Scientist: The target is an SRPBCC family protein from Nocardioides.

Target sequence: MSEGGARWRARGFRTQGRPVVTGHVIHLNTTIDASPETIWGVLTDLPHTAEILSSVKSAELITDGEYDVGTTWREERNFFGHHGEEELHVIESEPPSRTLHETRLRHDRIRTAYLIERTADGTASRLLITATMDVSGRTKSELMRWNVLGRHSFESTRRMLIRDLEDIRIEAEKREGRPQEADKGKHRAS

Starting binder: MDYLKMYKEEYESLNEALEKAFEIFEKNPSEETAELLLEIYKETSKSKKNLVEDLKEEVKRQLKK

This is the structural model for those sequences.
Amino acid sequence: MSEGGARWRARGFRTQGRPVVTGHVIHLNTTIDASPETIWGVLTDLPHTAEILSSVKSAELITDGEYDVGTTWREERNFFGHHGEEELHVIESEPPSRTLHETRLRHDRIRTAYLIERTADGTASRLLITATMDVSGRTKSELMRWNVLGRHSFESTRRMLIRDLEDIRIEAEKREGRPQEADKGKHRAS
Amino acid sequence: MDYLKMYKEEYESLNEALEKAFEIFEKNPSEETAELLLEIYKETSKSKKNLVEDLKEEVKRQLKK
């Protein structure tokens, strides 16, 4: 369930500054002790998404070939009482630094952007998530429901993404630590 | 345990939504507001059940760490 009632920012500089638009946008980030290439590998490892993300019960790759624009997969997610199945596809792919996913949830269009960049000192990476929701296709009944449930649904989605971010960090650091444990400091003394 | 607090907050948020639907109905009793109340009741009841099931799975994950 997604919070709505407020519009996605339309073209135009003025809609960017309106407080209601922030209710449709989630910005998260974390620092990950792994290279951008390792983080990219985790993000694009679609066949193993259910093992990587605790919020994902199952995932099925629909398209053939390597991860690129047009790659499509289906996920079944369970999180904080919300159970759902979504089909996602890749809109942008610039390895190892940037990718954009899109899905629909009922009449809502949801886009999730991932940006990976090295920290200024080069010792780690930062993963940024921006999730946006276009609710312009909602029916009157859905708008009324959103007025009552929207804050709950938005907070649940944000918590899910926080969980996803942590799961990605753990997996990426795990993959990075085995080849280069010195970066984690666990085996540097030996 | 931080995850228990999050599940409890989620549960309370569903109760708040149902209370809001009741308030809307009480302020303007009508077929439309009654149907909204019924739909919110159904949705929050389903979500509460799912939430407890999801908490059970979360406990399993935490014990495996």

All structures and binding effects discussed here are computed, not measured.

What happens with E10Q/S13P, in the binder's first helix? E10 touches the target's F80, H152 and S156 and forms a salt bridge with its R159, while S13 hydrogen-bonds to its H152.

Colleague: Predicted binding is essentially unchanged, so the starting design remains the reference. Q10 trades the salt bridge for a hydrogen bond to R159, and P13 rests against the target's R151, H152 and E155. Gains and losses may cancel.

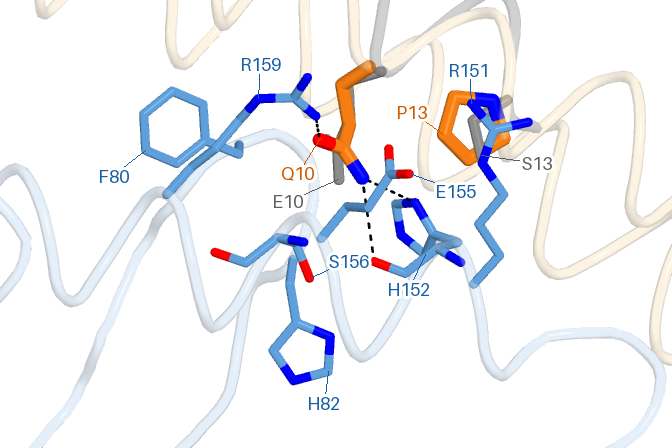
Close-up of E10Q/S13P near target F80, H152 and R159, with old side chains in gray, new ones in orange and target residues in blue. In every panel, a dashed line is a polar contact in that particular model; the text counts only contacts that most of the models share.

Scientist: And L14P? That leucine lies against the target's H152.

Colleague: It is predicted to weaken binding greatly, and no reliable pose emerges. Proline may disrupt the helix here, although the mutant carrying it at the neighboring position holds up.

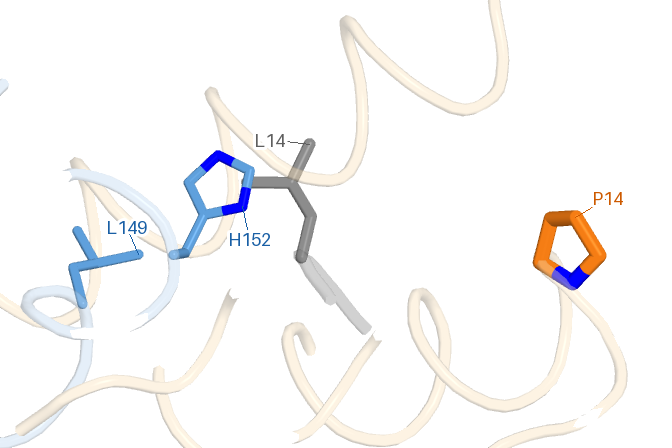
L14P laid onto the earlier pose, with target L149 and H152.

Scientist: What about E10Y, replacing the glutamate paired with the target's R159?

Colleague: It underperforms in silico. Tyrosine still contacts the target's F80, H152 and S156 but loses R159. Since glutamine keeps a hydrogen bond there, a polar link to that arginine may matter more than charge.

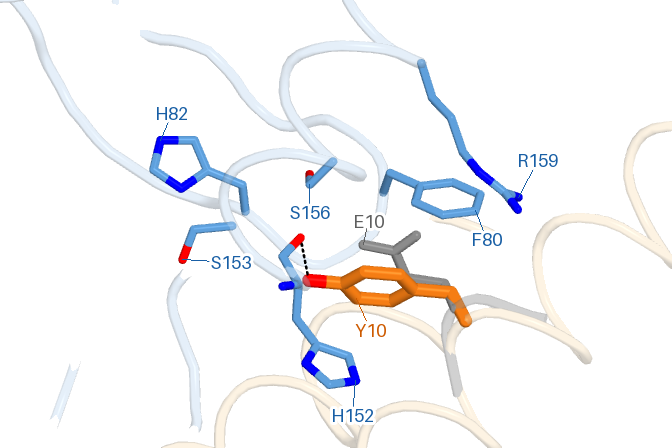
E10Y with target F80, H152, S156 and R159.

Scientist: In the second helix, E58 forms a salt bridge with the target's R163. How does E58Q fare?

Colleague: It is expected to be a weaker binder. Q58 makes no lasting target contact, suggesting that a neutral amide cannot replace the carboxylate here.

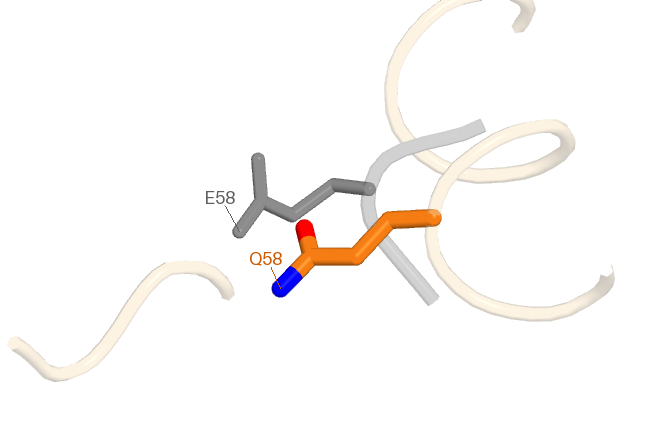
E58Q, with the old binder laid onto the new pose and no target residue near enough to draw.

Scientist: And E32D? E32 pairs with the target's K140 and leans on its M144.

Colleague: Predicted binding stays about level, and the reference stands. The shorter aspartate loses both contacts, so they probably contribute little.

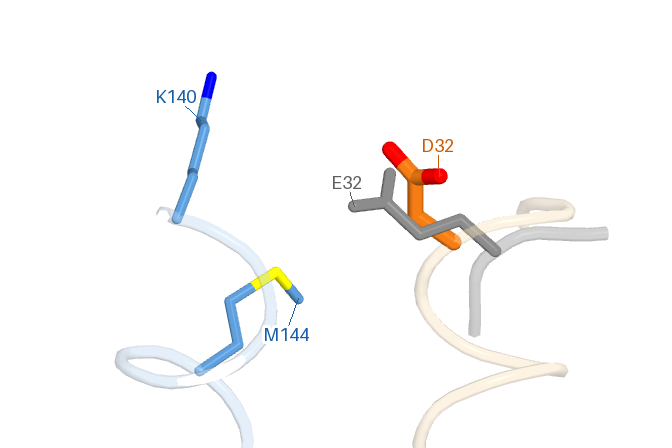
E32D with target K140 and M144.

Scientist: What about A21V/E32K? A21 only grazes the target's V148, and E32 has its K140 salt bridge.

Colleague: That is a predicted loss. Neither new residue holds a target contact, and the binder's E10 loses its hydrogen bond to the target's S156. Lysine might repel K140, but the valine could also be responsible.

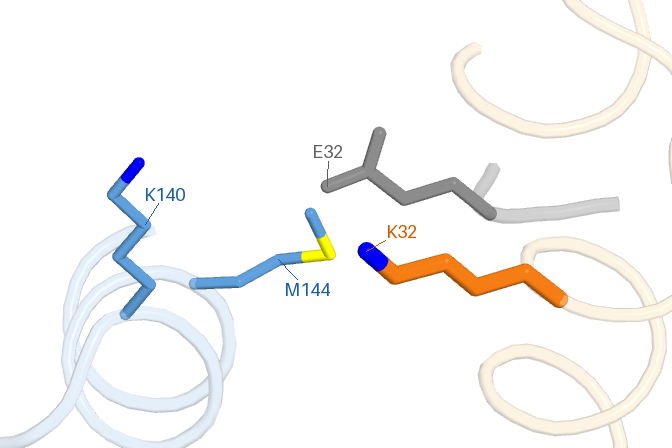
E32K with target K140 and M144.

Scientist: Y7H/E32S changes that same glutamate, plus a tyrosine resting on the target's F80. What follows?

Colleague: Predicted binding is reduced, with no dependable pose to inspect. Because E32D sheds its contacts at little cost, Y7H is the likelier cause, though it is not isolated.

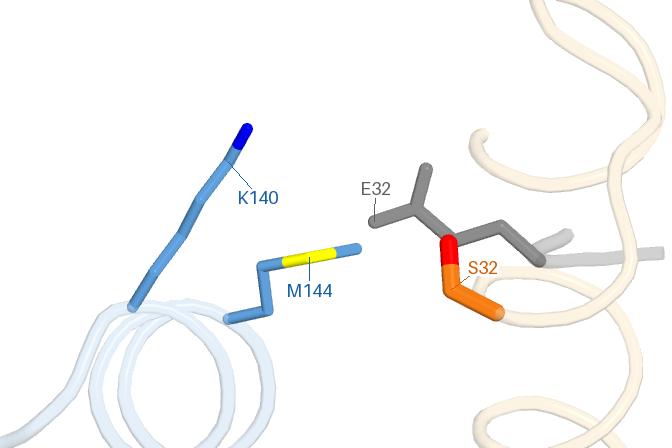
E32S with target K140 and M144.

Scientist: What does Y7F alone do to that contact with the target's F80?

Colleague: The mutant underperforms in silico, and F7 only brushes F80. The hydroxyl may help position the ring, but the contacts do not show how.

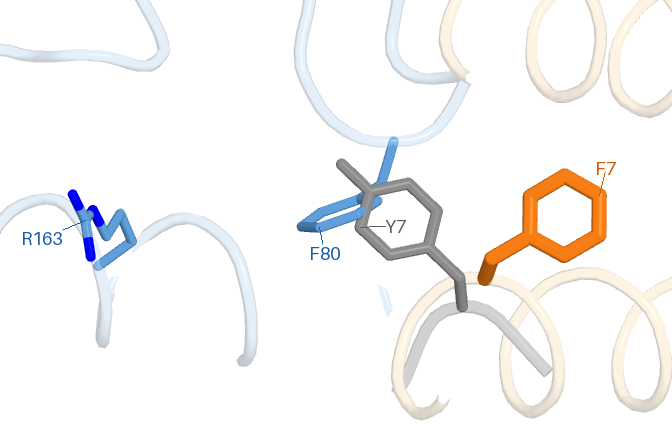
Y7F with target F80 and R163.

Scientist: And N50E/R61Q? N50 hydrogen-bonds to the backbone of the target's G81 and touches its H83, while R61 sits near the like-charged target R163.

Colleague: The pair is predicted to weaken binding. Q61 has no stable contact, and E50 keeps only H83. Glutamate lacks asparagine's hydrogen-bond donor, and losing the G81 bond may outweigh any relief from repulsion.

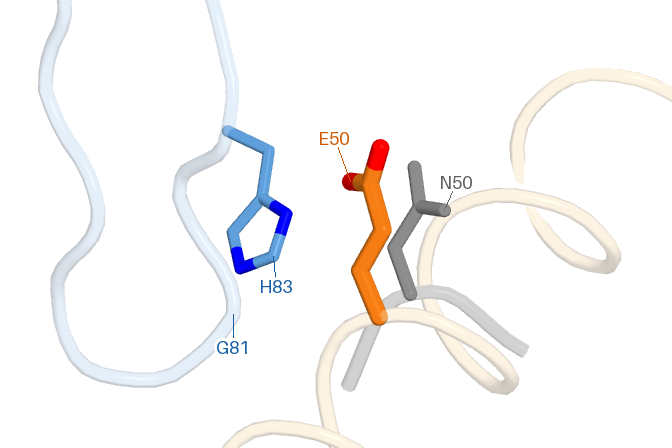
N50E with target G81 and H83.

Scientist: How about M6I/L36P? M6 lies against the target's F80 and R159, with a backbone hydrogen bond to the latter, and L36 covers its M144 and R145.

Colleague: It is expected to bind more weakly. I6 keeps the packing without the hydrogen bond, and P36 reaches only M144. Proline may strain the second helix, but either mutation could contribute.

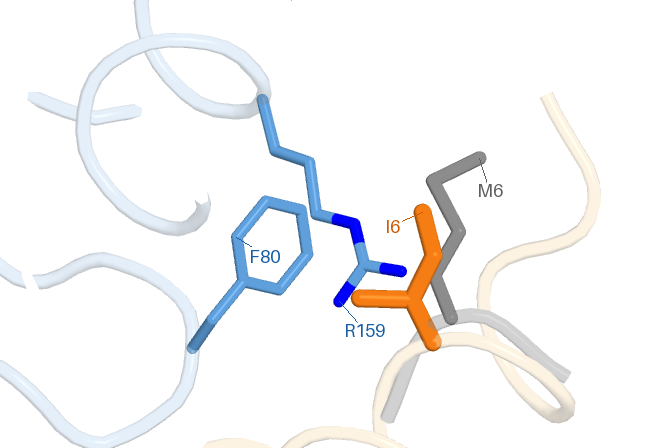
M6I with target F80 and R159.

Scientist: What about E43Y? E43 forms a salt bridge with the target's R145 and touches its L149.

Colleague: It is predicted to strengthen binding and becomes the reference. Y43 stays on L149 and hydrogen-bonds to the target's H82. A ring probably suits that leucine better than a charge does, and the binder's E39 is already paired with R145.

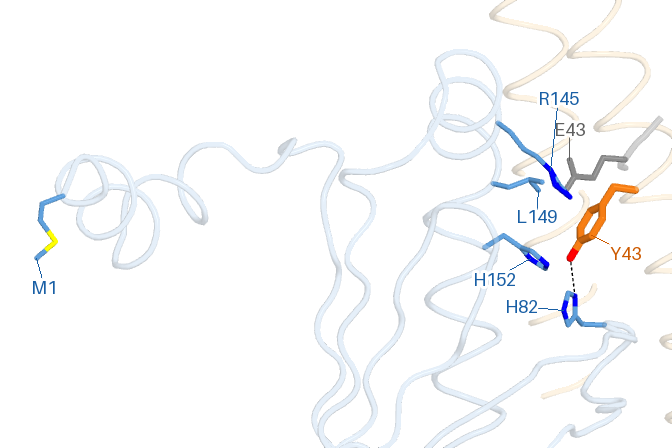
E43Y with target H82, R145, L149 and H152.

Scientist: And A21E/L51H? A21 skims the target's V148, and L51 nestles against its F80 and G81.

Colleague: Predicted binding falls. E21 now contacts V148, but H51 nearly loses the F80–G81 loop. A polar ring seems a poor substitute for leucine there, though the glutamate may share responsibility.

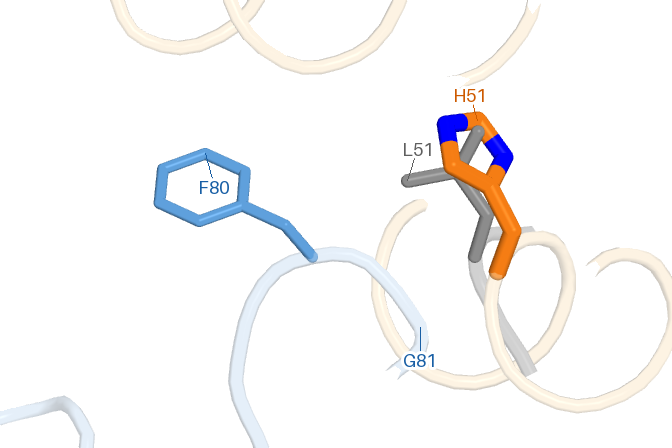
L51H with target F80 and G81.

Scientist: How does E9G/D54Y do? E9 pairs with the target's R159, and D54 hydrogen-bonds to its H83 and G81 backbone.

Colleague: It underperforms in silico. The pose shifts, G9 scarcely reaches R159, and Y54 finds no steady partner. Two polar anchors disappear together, and glycine may also loosen the helix.

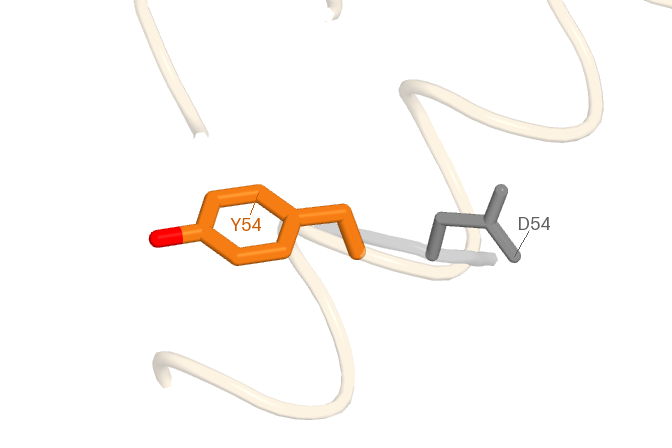
D54Y, with the old binder laid onto the new pose and no target residue near enough to draw.

Scientist: What about Y3F/E39D? In the reference, Y3 rests on the target's R163 and E39 pairs with its R145.

Colleague: This is a predicted gain, and both mutations join E43Y in the reference. F3 lies against R163 and the target's E166, while D39 preserves the salt bridge. Broader packing by the ring may help, but neither mutation is tested alone.

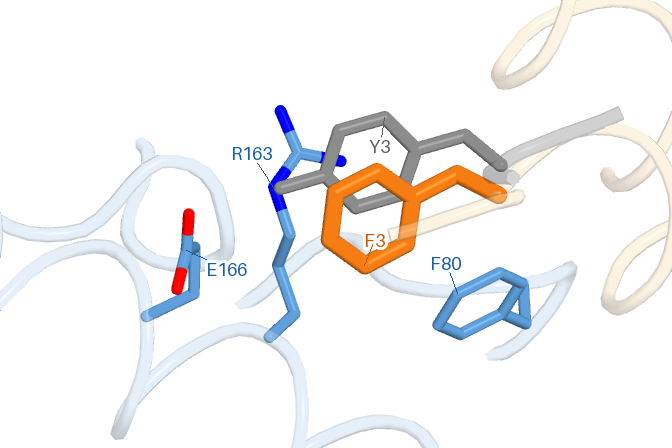
Y3F with target F80, R163 and E166.

Scientist: And E58L, at the salt bridge with the target's R163?

Colleague: It is expected to be a much weaker binder. L58 makes no lasting contact, and the binder's F3, M6 and D54 each lose one. The salt bridge may steady this whole end of the interface.

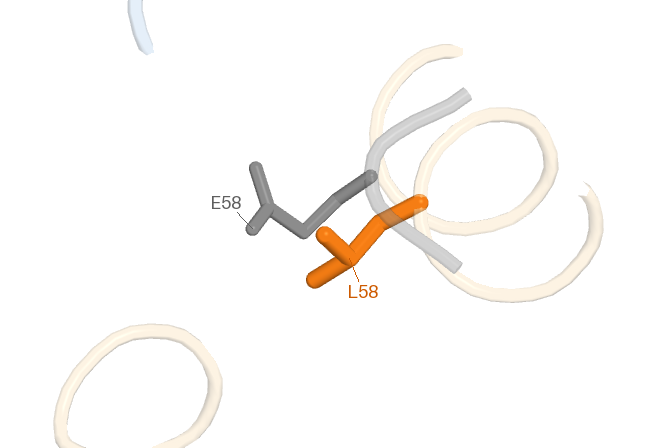
E58L, with the old binder laid onto the new pose and no target residue near enough to draw.

Scientist: What about E10T/N15T? E10 contacts the target's F80, H152, S156 and R159, while N15 has no regular target partner.

Colleague: It outperforms the reference in silico and replaces it. T10 keeps only F80 and a hydrogen bond to R159, T15 remains unengaged, and the binder's F3 gains the target's I162. A smaller polar residue may let the helix settle better, though N15T could contribute too.

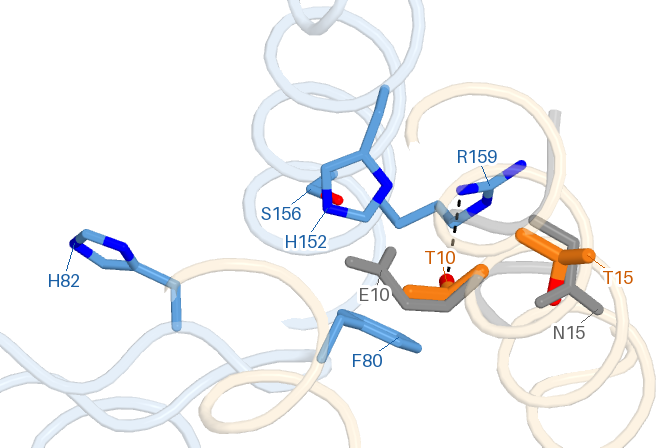
E10T/N15T with target F80, H152, S156 and R159.

Scientist: How does E58R fare, reversing the charge that pairs with the target's R163?

Colleague: Predicted binding is sharply reduced. R58 holds no target contact, and the binder's F3 comes off the target's I162, R163 and E166. Repulsion is plausible, but the glutamine and leucine results suggest that losing the acid is costly in itself.

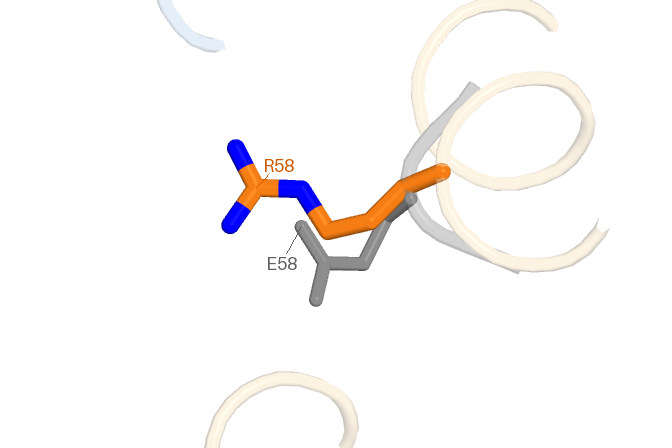
E58R, with the old binder laid onto the new pose and no target residue near enough to draw.

Scientist: And Y43L/D54N? In the reference, Y43 touches the target's L149, and D54 hydrogen-bonds to its H83 and the backbone of F80 and G81.

Colleague: That is a large predicted loss. The pose moves, and neither new residue keeps a target contact. Leucine may lack the reach, and asparagine may not reproduce the carboxylate's hydrogen bonds, but their effects cannot be separated.

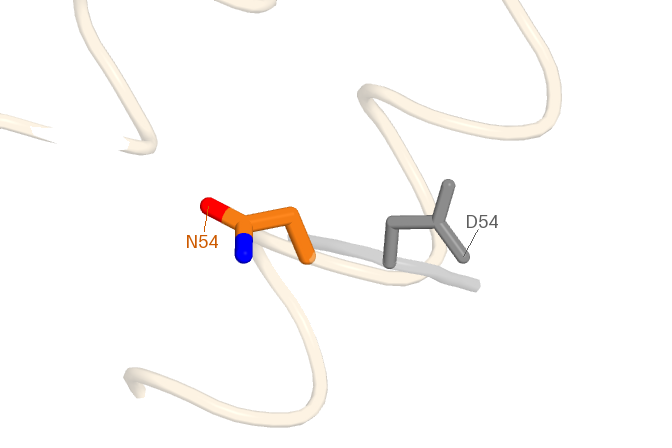
D54N, with the old binder laid onto the new pose and no target residue near enough to draw.

Scientist: Which design comes out best?

Colleague: The one carrying Y3F/E10T/N15T/E39D/E43Y. It is predicted to bind far better than the starting design, with a confidently modelled interface.

Final binder: MDFLKMYKETYESLTEALEKAFEIFEKNPSEETAELLLDIYKYTSKSKKNLVEDLKEEVKRQLKK

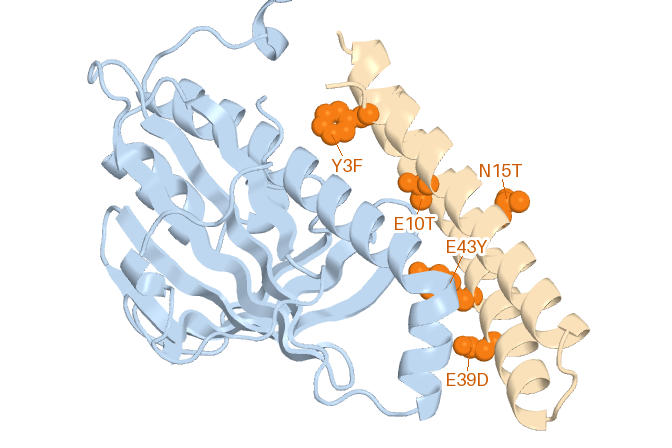
The whole final complex, with the target in pale blue, the binder in pale orange and side chains that differ from the start as orange spheres.

Scientist: So what does this target want from a binder?

Colleague: The predictions favor two helices that cover its nonpolar patches and pair with nearby arginines. The binder's M6, Y7 and L51 surround the target's F80, while N50 and D54 hydrogen-bond to that loop's backbone. The binder's A17, L36, I40 and Y43 cover the target's M144, V148 and L149 patch, and F3 lies on its I162, R163 and E166.

Single mutations give the clearest evidence, favoring glutamate at binder position 58, opposite the target's R163, and tyrosine at 7 and 43. Combined mutations suggest keeping acids at 9 and 39 for the target's R159 and R145, aspartate at 54, and a small polar residue at 10 that bonds to R159. The salt bridge at 32 appears dispensable.

The predictions argue against removing the acid at 58, or placing proline at 14 or tyrosine at 10. Less certainly, they disfavor proline at 36 and disturbing positions 50, 51 and 54 along the target's F80–G81 loop.